User: Which target is this, and how does the starting design sit on it?
Target sequence, Polyprotein 1 (possibly one domain of it): MNTIIYNDKTYKIPKPFNECYFGKEPTKEITLSNRFSGETATVPAFAVAIYDTIIGAEQTQNYDLMQKGLDWFSRNFTKQYMTLLD
Starting binder sequence: NKKKKKKKKKLKDLRELFRDFLRALSKTDDEDERKELARDFVSDLIDVGGVSGDDEKRFNKMLEKALKSDDFPDFVADLTKIYIDIMKAVFKQ

Here is the predicted structure of the unmutated complex.
Amino acid sequence: MNTIIYNDKTYKIPKPFNECYFGKEPTKEITLSNRFSGETATVPAFAVAIYDTIIGAEQTQNYDLMQKGLDWFSRNFTKQYMTLLD
Amino acid sequence: NKKKKKKKKKLKDLRELFRDFLRALSKTDDEDERKELARDFVSDLIDVGGVSGDDEKRFNKMLEKALKSDDFPDFVADLTKIYIDIMKAVFKQ
């Protein structure tokens, strides 16, 4: 999936994340919390999937994949990114 | 292995600096304060990471570019890239 429309904005999904399965409802809103601050952020399912891939990339020292994902996430969901990072 | 344990501690300390930076950044809308936070953050990353030479020069150049950004999302993304590049440099030590 190369593009997704969410809240009247078109999001371009970069490689390799365009090959990810985002579920039946890729724009379904999910509310996540930062367990240390108690702050919450609401993001669409496709962004959650990319964020989860970023976490996995960090755990396996795949810094190139991590960088691609974080560059996309930090530009597109900036406030949510700053809230969720723990 | 003492070297591996020291590297692991560096990577952990870098992540804590990054987390603390993003939290501080999220609590201010003042552009001058944001730039000062970024300068301190990159200085701390270079010091904690033990980065020198061409890598240190490259990271300071990336900082100068980020400080000229007119767009807050781009500013955050540029600082995130510096963090990841420093992690990569430390991982290779």
């Amino acid at each position: 999936m190369n593009t997704i429309i969410y809240n009247d904005k078109t999001y371009k999904i970069p490689k390799p994340f365009n090959e990810c399965y985002f579920g039946k409802e890729p724009t379904k809103e999910i509310t996540l919390s930062n367990r240390f601050s108690g702050e919450t952020a609401t993001v669409p399912a496709f962004a959650v999937a990319i964020y989860d891939t970023i976490i996995g990339a960090e755990q396996t020292q795949n810094y190139d994949l991590m960088q691609k994902g974080l560059d996309w996430f930090s530009r597109n969901f900036t406030k949510q990114y700053m809230t969720l990072l723990d | 292995n003492k070297k591996k344990k020291k590297k692991k501690k560096k990577l952990k300390d870098l992540r804590e600096l990054f987390r603390d930076f993003l939290r501080a950044l999220s609590k201010t809308d003042d552009e001058d304060e944001r730039k000062e936070l970024a300068r301190d953050f990159v200085s701390d990353l270079i010091d904690v990471g033990g980065v020198s030479g061409d890598d240190e020069k490259r990271f300071n150049k990336m900082l100068e570019k980020a400080l000229k950004s007119d767009d807050f999302p781009d500013f955050v993304a540029d600082l995130t890239k510096i963090y990841i590049d420093i992690m990569k440099a430390v991982f290779k030590q």

Reply: The binder is a small helical protein that lays two helices on the target. In helix 1, Arg15 forms a salt bridge with the target's Glu58, Arg19 meets Asp86, and Phe18, Leu22 and Leu25 cover a greasy patch of Tyr81, Met82 and Leu85. In helix 4, Phe72, Pro73 and Val76 lie near the target's Thr78, Asp74 and Asp78 pair with Arg75, and Thr80, Ile84, Met87, Lys88 and Phe91 run along Leu70, Gln67, Asp64 and Tyr63. The structures are computed, and every change in binding is predicted, not measured.

User: How does p.Leu22Gln change affinity for the target?

Reply: It probably lowers it, by a large margin, so the starting design remains the running best. Leu22, in helix 1, packs against the target's Tyr81 and Leu85. Gln22 loses that packing and gains only a hydrogen bond to the backbone of Leu85. Binder Phe18 also loses its contact with Leu85. The likely reason is polarity: an amide is a poor substitute for a greasy side chain on a greasy patch.

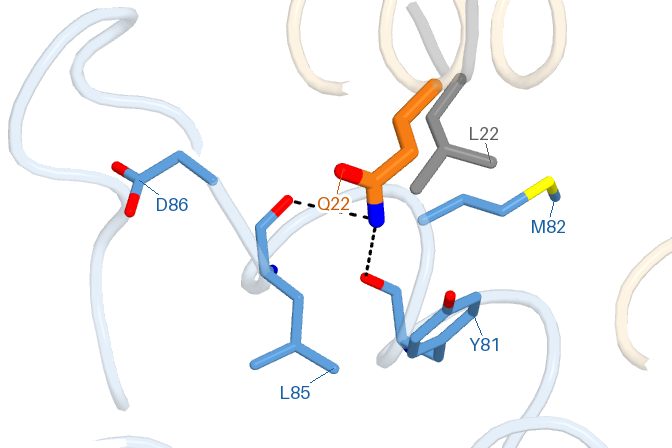
The close-up shows p.Leu22Gln near target residues Tyr81, Met82, Leu85 and Asp86, with the old side chain gray, the new one orange and the target blue. Throughout, dashed lines are the polar contacts of just the one model drawn; the text follows the consensus of the predictions, so the two can differ.

User: Evaluate the effect of p.Arg19Gln on the affinity of the binder for the target.

Reply: Affinity is predicted to decrease sharply, and the candidate is set aside. Arg19 sits one helical turn before Leu22, where it packs on the target's Asp86 and hydrogen-bonds to that residue's backbone. Gln19 keeps both contacts in the model. The mutation does remove a positive charge beside an acidic residue, but the contacts themselves don't explain so large a drop.

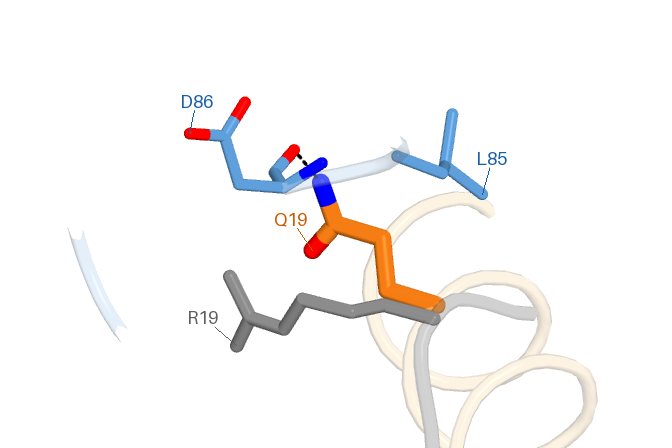
The close-up shows p.Arg19Gln beside target residues Leu85 and Asp86.

User: Is p.Arg19Ser/p.Ile84Leu expected to increase the affinity of the binder for the target?

Reply: No; a large decrease is expected, and the running best stays as it was. Ser19 keeps the hydrogen bond to the backbone of the target's Asp86 but no longer packs on it, plausibly because its side chain is so short. In helix 4, Leu84 still covers Gln67 and Leu70 and adds Met66. The visible loss is therefore at position 19, though the pair was tried together and neither mutation can be blamed alone.

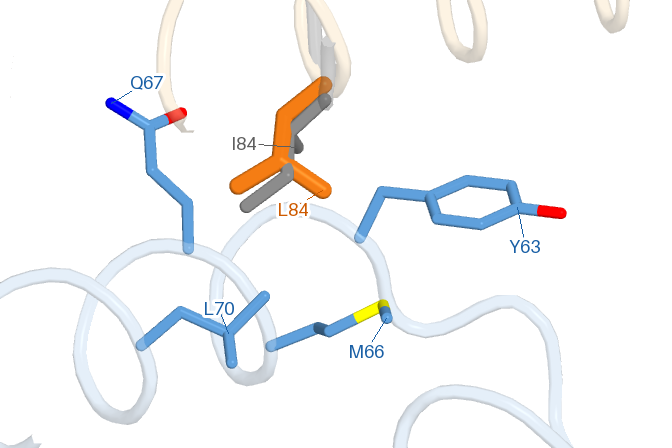
The close-up shows p.Ile84Leu with target residues Tyr63, Met66, Gln67 and Leu70.

User: How does p.Tyr83Trp change affinity for the target?

Reply: It probably raises it, and this candidate becomes the running best. Tyr83, in helix 4, makes only marginal contact with the target's Glu58. Trp83 instead packs on Met66, and binder Leu22 picks up Met82. Arg19 loses its hydrogen bond to the backbone of Asp86, yet the overall prediction still improves. A likely reason is that the larger aromatic surface suits a greasy methionine better than it suits an acidic neighbor.

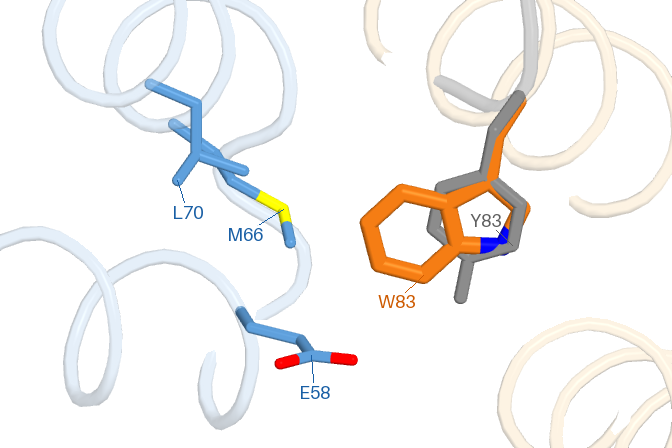
The close-up shows p.Tyr83Trp with target residues Glu58, Met66 and Leu70.

User: Evaluate the effect of p.Ser26Lys/p.Ile84Met on the affinity of the binder for the target.

Reply: Predicted affinity increases, and the pair is carried forward together. Ser26, near the end of helix 1, only packs on the target's Met82. Lys26 keeps that contact and adds salt bridges with Glu39 and Asp86, as expected when a positive charge meets two acids. Met84 retains the contacts of Ile84 with Met66, Gln67 and Leu70 and also reaches Tyr63. Both changes look favorable, but the result doesn't divide the credit.

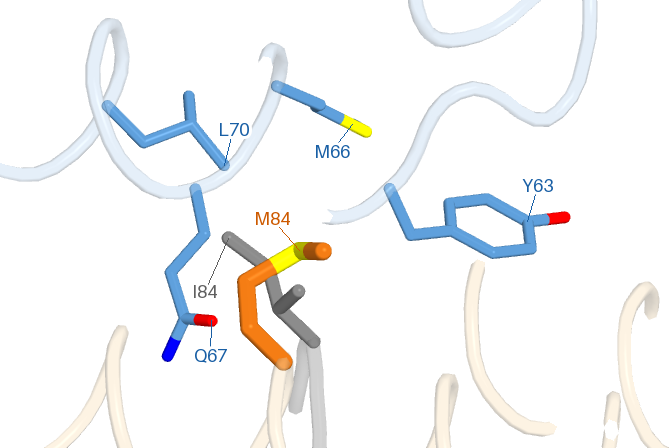
The close-up shows p.Ile84Met with target residues Tyr63, Met66, Gln67 and Leu70.

User: Is p.Lys8Gln/p.Asp78Gln/p.Leu79Val/p.Thr80Ser expected to increase the affinity of the binder for the target?

Reply: Yes, an increase is expected, and all four mutations enter the running best. Gln8, in helix 1, gains a hydrogen bond to the target's Gln61, where Lys8 had no steady contact. In helix 4, Gln78 gives up the salt bridge with Arg75, and Ser80 gives up packing on Leu70 but keeps its hydrogen bond to Tyr81. Position 79 touches nothing steadily before or after. The contacts show both gains and losses, so they don't reveal which mutation helps.

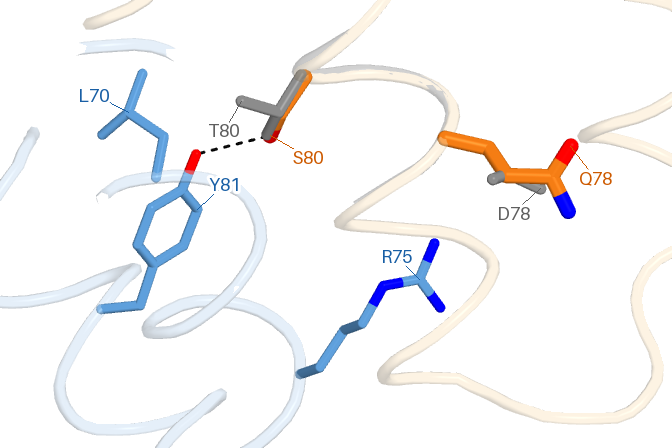
The close-up shows p.Thr80Ser and p.Asp78Gln near target residues Leu70, Arg75 and Tyr81.

User: How does p.Phe91Leu change affinity for the target?

Reply: It probably leaves it about unchanged, so the running best is kept. Phe91, toward the end of helix 4, packs on the target's Gln61 and Tyr63. Leu91 keeps Tyr63 and lets go of Gln61. Both side chains are greasy, which may be why the swap costs so little.

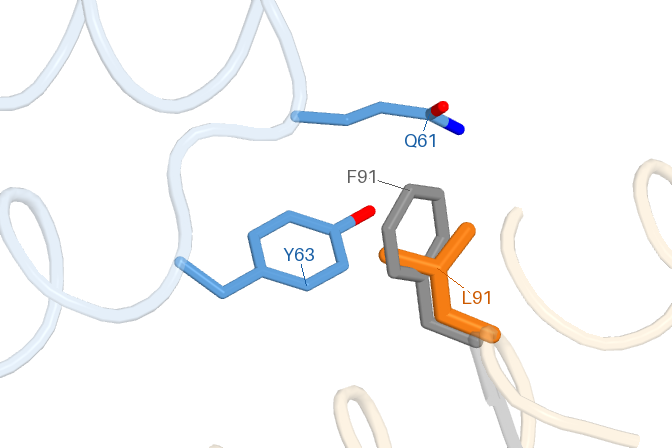
The close-up shows p.Phe91Leu with target residues Gln61 and Tyr63.

User: Evaluate the effect of p.Pro73Phe/p.Ala77Ile/p.Lys81Arg/p.Asp85Met on the affinity of the binder for the target.

Reply: Affinity is predicted to decrease by a large margin, and the candidate is dropped. In the running best, Pro73 packs on the target's Arg75 and Thr78, Ala77 packs on Arg75, and Asp85 hydrogen-bonds to Gln67, while Lys81 is at most marginal. The model can't place this variant reliably, so its new contacts can't be read. Two larger greasy side chains beside Arg75 may fit poorly, but the four mutations can't be separated.

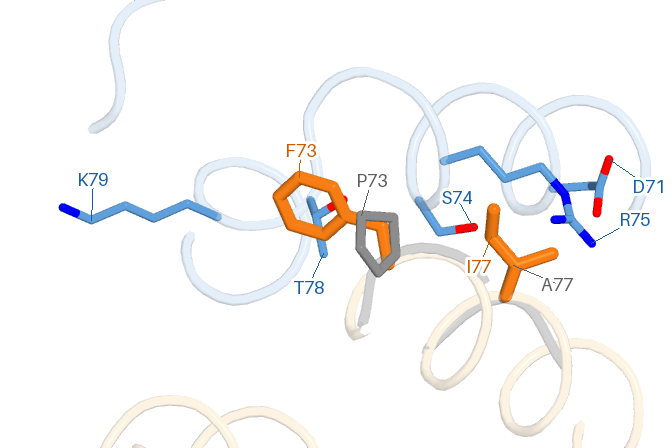
The close-up shows p.Pro73Phe and p.Ala77Ile laid onto the earlier design's pose, with target residues Asp71, Ser74, Arg75, Thr78 and Lys79.

User: Is p.Arg15Leu/p.Arg19Gln expected to increase the affinity of the binder for the target?

Reply: No; a decrease is expected, and the running best stands. Arg15 has a salt bridge with the target's Glu58 and a hydrogen bond to the backbone of Leu85. Leu15 has neither and hardly meets Glu58, as an uncharged side chain can't pair with an acid. Gln19 still packs on Asp86. The visible damage is at position 15, but the two mutations were not tested apart here.

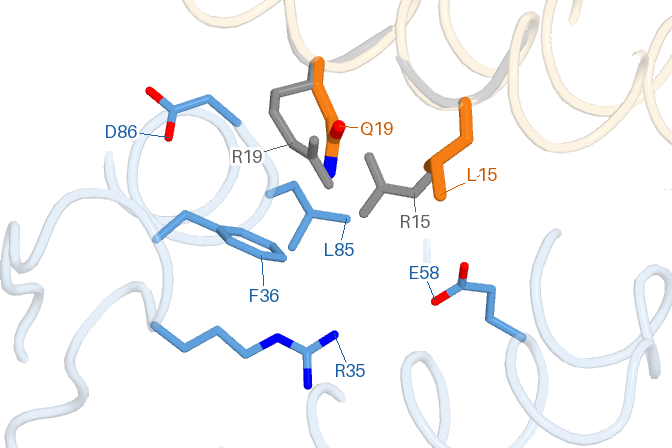
The close-up shows p.Arg19Gln and p.Arg15Leu with target residues Arg35, Phe36, Glu58, Leu85 and Asp86.

User: How does p.Arg19Trp/p.Leu22Lys change affinity for the target?

Reply: It probably lowers it a great deal, so neither mutation is kept. Trp19 packs on the target's Leu85 as well as Asp86, and Lys22 still touches Tyr81, Met82 and Leu85 while losing Asp86. Elsewhere, Arg15 loses its packing on Glu58 and its hydrogen bond to the backbone of Leu85. One plausible cost is placing a charged lysine where leucine had covered a largely greasy patch, though the tryptophan may contribute too.

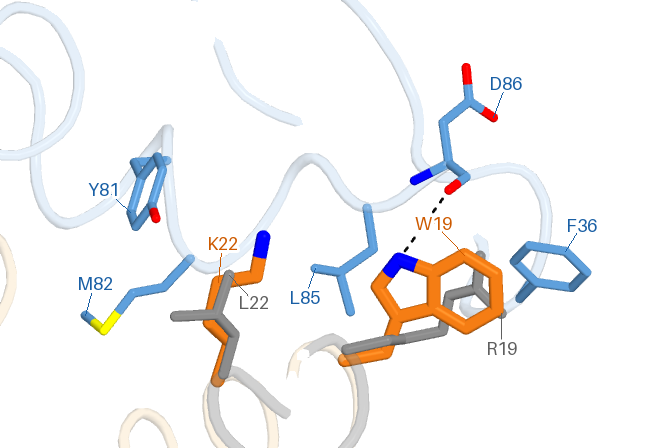
The close-up shows p.Leu22Lys and p.Arg19Trp with target residues Phe36, Tyr81, Met82, Leu85 and Asp86.

User: Evaluate the effect of p.Arg19Ile/p.Lys81Gln/p.Asp85Glu/p.Phe91Tyr on the affinity of the binder for the target.

Reply: No discernible effect on affinity is predicted, and the running best doesn't change. Ile19 still packs on the target's Asp86. Gln81 gains hydrogen bonds to Gln67 and packing on Gln67 and Asp71, Glu85 keeps its hydrogen bond to Gln67, and Tyr91 keeps Gln61 and Tyr63. Against this, Gln8 and Arg15 each lose a hydrogen bond. Gains at position 81 may offset losses elsewhere, so the result doesn't show that isoleucine at 19 is harmless by itself.

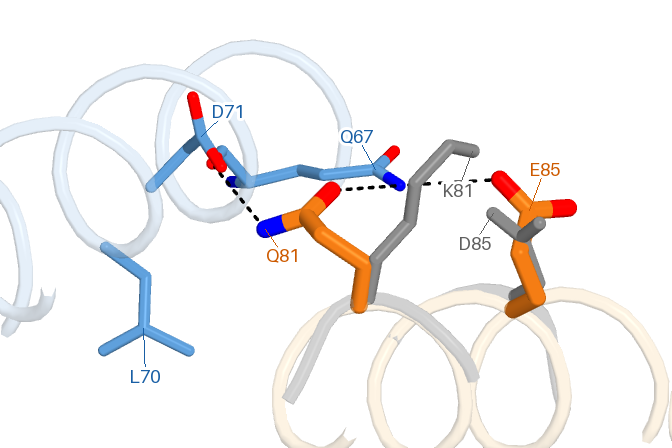
The close-up shows p.Lys81Gln and p.Asp85Glu with target residues Gln67, Leu70 and Asp71.

User: Is p.Lys26Tyr/p.Pro73Gln/p.Ala77Tyr/p.Met84Ser expected to increase the affinity of the binder for the target?

Reply: No; a large decrease is expected, and the running best is retained. At stake are the salt bridges of Lys26 with the target's Glu39 and Asp86, the contacts of Pro73 and Ala77 with Arg75, and the broad greasy contact of Met84 with Tyr63, Met66, Gln67 and Leu70. No trustworthy placement emerges for the variant. Tyrosine can't replace lysine's charge and serine is too small to replace methionine, so either could hurt, but the blame can't be assigned.

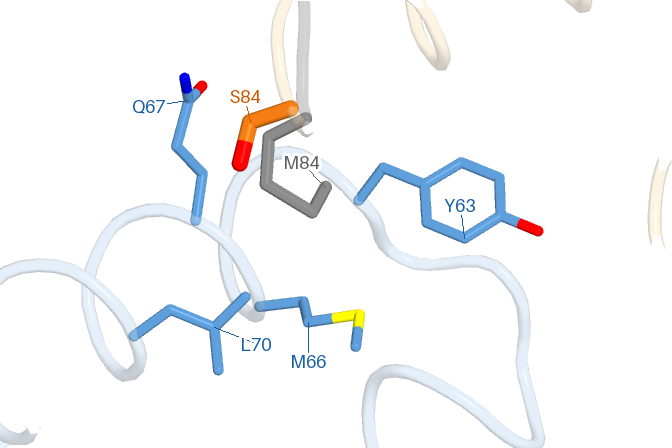
The close-up shows p.Met84Ser laid onto the earlier design's pose, with target residues Tyr63, Met66, Gln67 and Leu70.

User: How does p.Lys26Arg change affinity for the target?

Reply: It probably leaves it about the same, so Lys26 stays. Arg26 keeps the salt bridges with the target's Glu39 and Asp86, adds a hydrogen bond to the backbone of Met82, and packs on Thr83 too. Gln8 loses its hydrogen bond to Gln61. The positive charge is preserved, which probably matters more than which residue carries it.

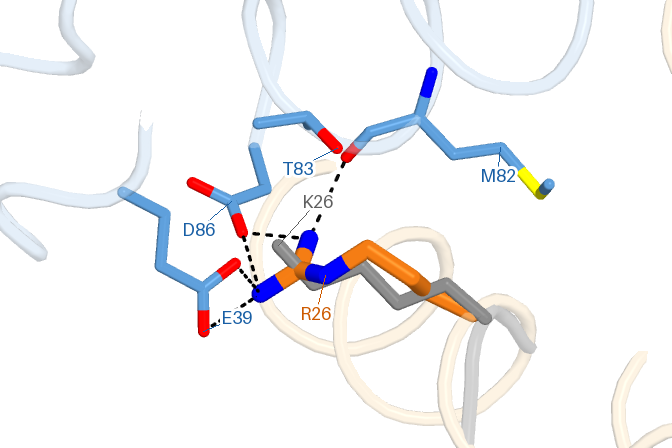
The close-up shows p.Lys26Arg with target residues Glu39, Met82, Thr83 and Asp86.

User: Evaluate the effect of p.Met84Phe on the affinity of the binder for the target.

Reply: Affinity is predicted to decrease sharply, and Met84 is kept. Phe84 touches the same target residues as before: Tyr63, Met66, Gln67 and Leu70. The losses appear elsewhere, in the hydrogen bond from Gln8 to Gln61 and in Arg15's packing on Glu58 and hydrogen bond to the backbone of Leu85. Perhaps the bulky, stiff ring fits less easily than methionine's flexible chain and disturbs the way the helices sit.

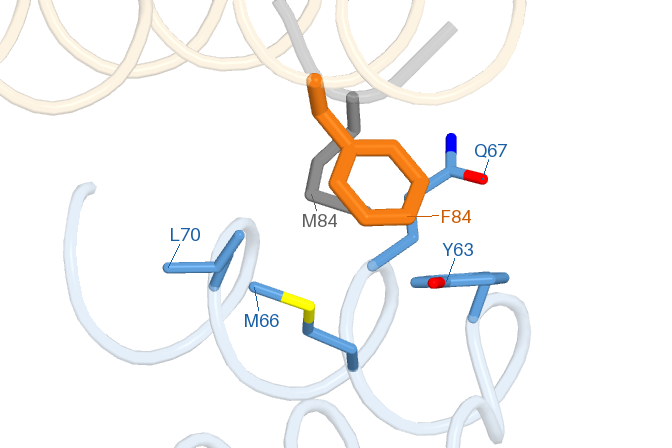
The close-up shows p.Met84Phe with target residues Tyr63, Met66, Gln67 and Leu70.

User: Is p.Pro73Ser/p.Ala77His/p.Ser80Tyr/p.Met87Tyr expected to increase the affinity of the binder for the target?

Reply: No; a large decrease is expected, and the candidate is not carried forward. The running best has Pro73 and Ala77 against the target's Arg75, Ser80 hydrogen-bonded to Tyr81, and Met87 on Tyr63. The variant's position on the target is too uncertain to read any replacement contacts. Larger side chains at 77, 80 and 87 may crowd the helix, but the model doesn't show which one matters.

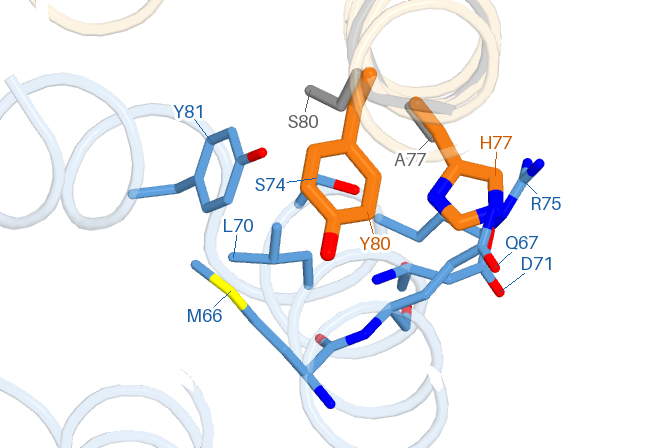
The close-up shows p.Ser80Tyr and p.Ala77His laid onto the earlier design's pose, with target residues Met66, Gln67, Leu70, Asp71, Ser74, Arg75 and Tyr81.

User: How does p.Pro73Ile change affinity for the target?

Reply: It probably lowers it, and by a lot, so Pro73 remains. Ile73, near the start of helix 4, still packs on the target's Arg75 and Thr78. The changes are in helix 1: Arg15 loses its hydrogen bond to the backbone of Leu85, Leu22 loses Asp86, and Lys26 loses its salt bridge with Asp86. Why a mutation at 73 has these distant effects isn't clear from the contacts.

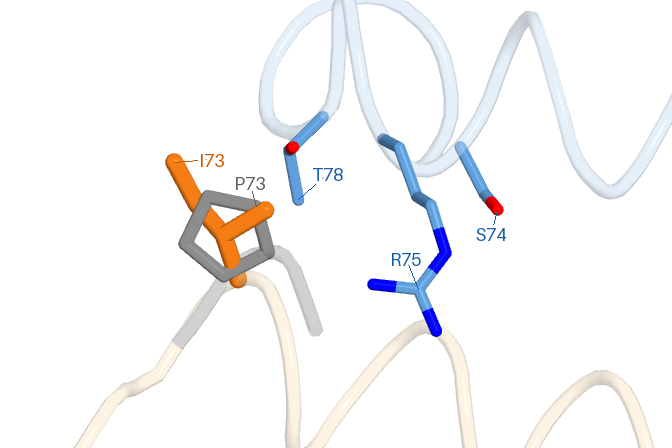
The close-up shows p.Pro73Ile with target residues Ser74, Arg75 and Thr78.

User: Evaluate the effect of p.Arg19Phe/p.Val76Phe on the affinity of the binder for the target.

Reply: A large decrease in affinity is predicted, and the running best holds. Both new rings gain contacts: Phe19 adds the target's Leu85, and Phe76 adds Ser74 and Met82 to Thr78 and Tyr81. Yet Leu22 loses Tyr81 and Asp86, and Arg15 loses its hydrogen bond to the backbone of Leu85. The added bulk may push neighbors out of place, though the pair doesn't show which ring is responsible.

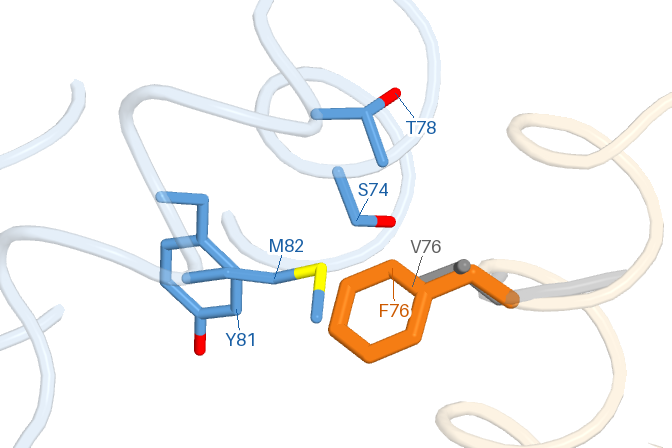
The close-up shows p.Val76Phe with target residues Ser74, Thr78, Tyr81 and Met82.

User: Is p.Ser80Ile/p.Trp83Gln expected to increase the affinity of the binder for the target?

Reply: No; a large decrease is expected, and both mutations are rejected. Ile80 packs on the target's Leu70 and Tyr81 but loses the hydrogen bond to Tyr81. Gln83 has no steady contact, whereas Trp83 packs on Met66 and Leu70. Losing that aromatic surface is a likely cause, but the change at 80 came with it.

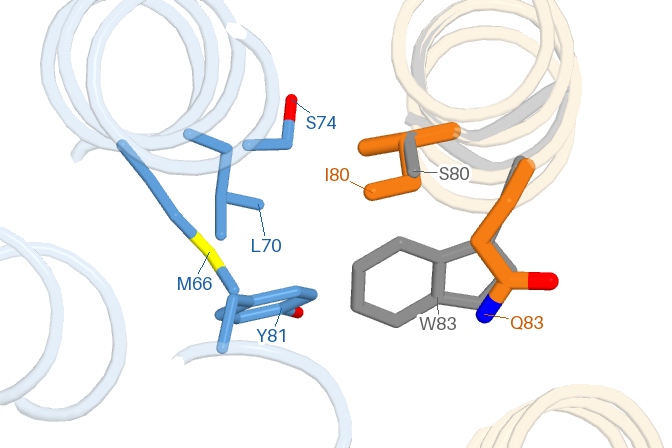
The close-up shows p.Ser80Ile and p.Trp83Gln with target residues Met66, Leu70, Ser74 and Tyr81.

User: Which design is the overall best?

Reply: It is the one carrying p.Lys8Gln/p.Ser26Lys/p.Asp78Gln/p.Leu79Val/p.Thr80Ser/p.Tyr83Trp/p.Ile84Met, and it is predicted to bind far better than the starting design.
Final binder sequence: NKKKKKKQKKLKDLRELFRDFLRALKKTDDEDERKELARDFVSDLIDVGGVSGDDEKRFNKMLEKALKSDDFPDFVAQVSKIWMDIMKAVFKQ

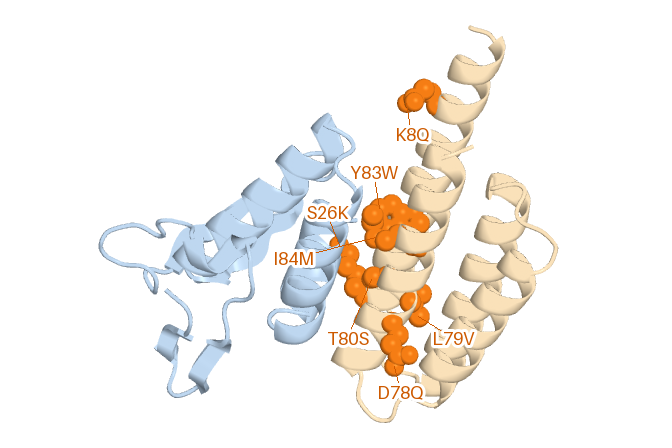
The whole final complex is shown with the target pale blue, the binder pale orange and the side chains that differ from the start as orange spheres.

User: What does this target want from a binder?

Reply: The predictions favor a greasy core with charges at its edge. In helix 1, keep leucine at 22 against the target's Tyr81, Met82 and Leu85; glutamine alone is predicted to be costly, and lysine fares badly alongside another change. Position 26 favors a positive charge near Glu39 and Asp86, with lysine and arginine about equal. Arginine at 15 suits Glu58, though its replacement was tried only in a pair. Arginine is the safer choice at 19, but isoleucine is tolerated there within a group, so charge can't be the whole story.

In helix 4, tryptophan at 83 suits Met66 and Leu70, and methionine at 84 suits the groove around Tyr63, Met66, Gln67 and Leu70, where phenylalanine is predicted to be much worse. Keep proline at 73, even though the contacts don't explain its value. Position 91 needs a sizeable greasy or aromatic side chain, and is forgiving about which.

Avoid polar replacements in the greasy core, and be wary of extra bulk at 76, 77 and 80, where the evidence comes only from combined mutations. More contacts don't guarantee a better prediction: several candidates gain local packing while losing contacts elsewhere.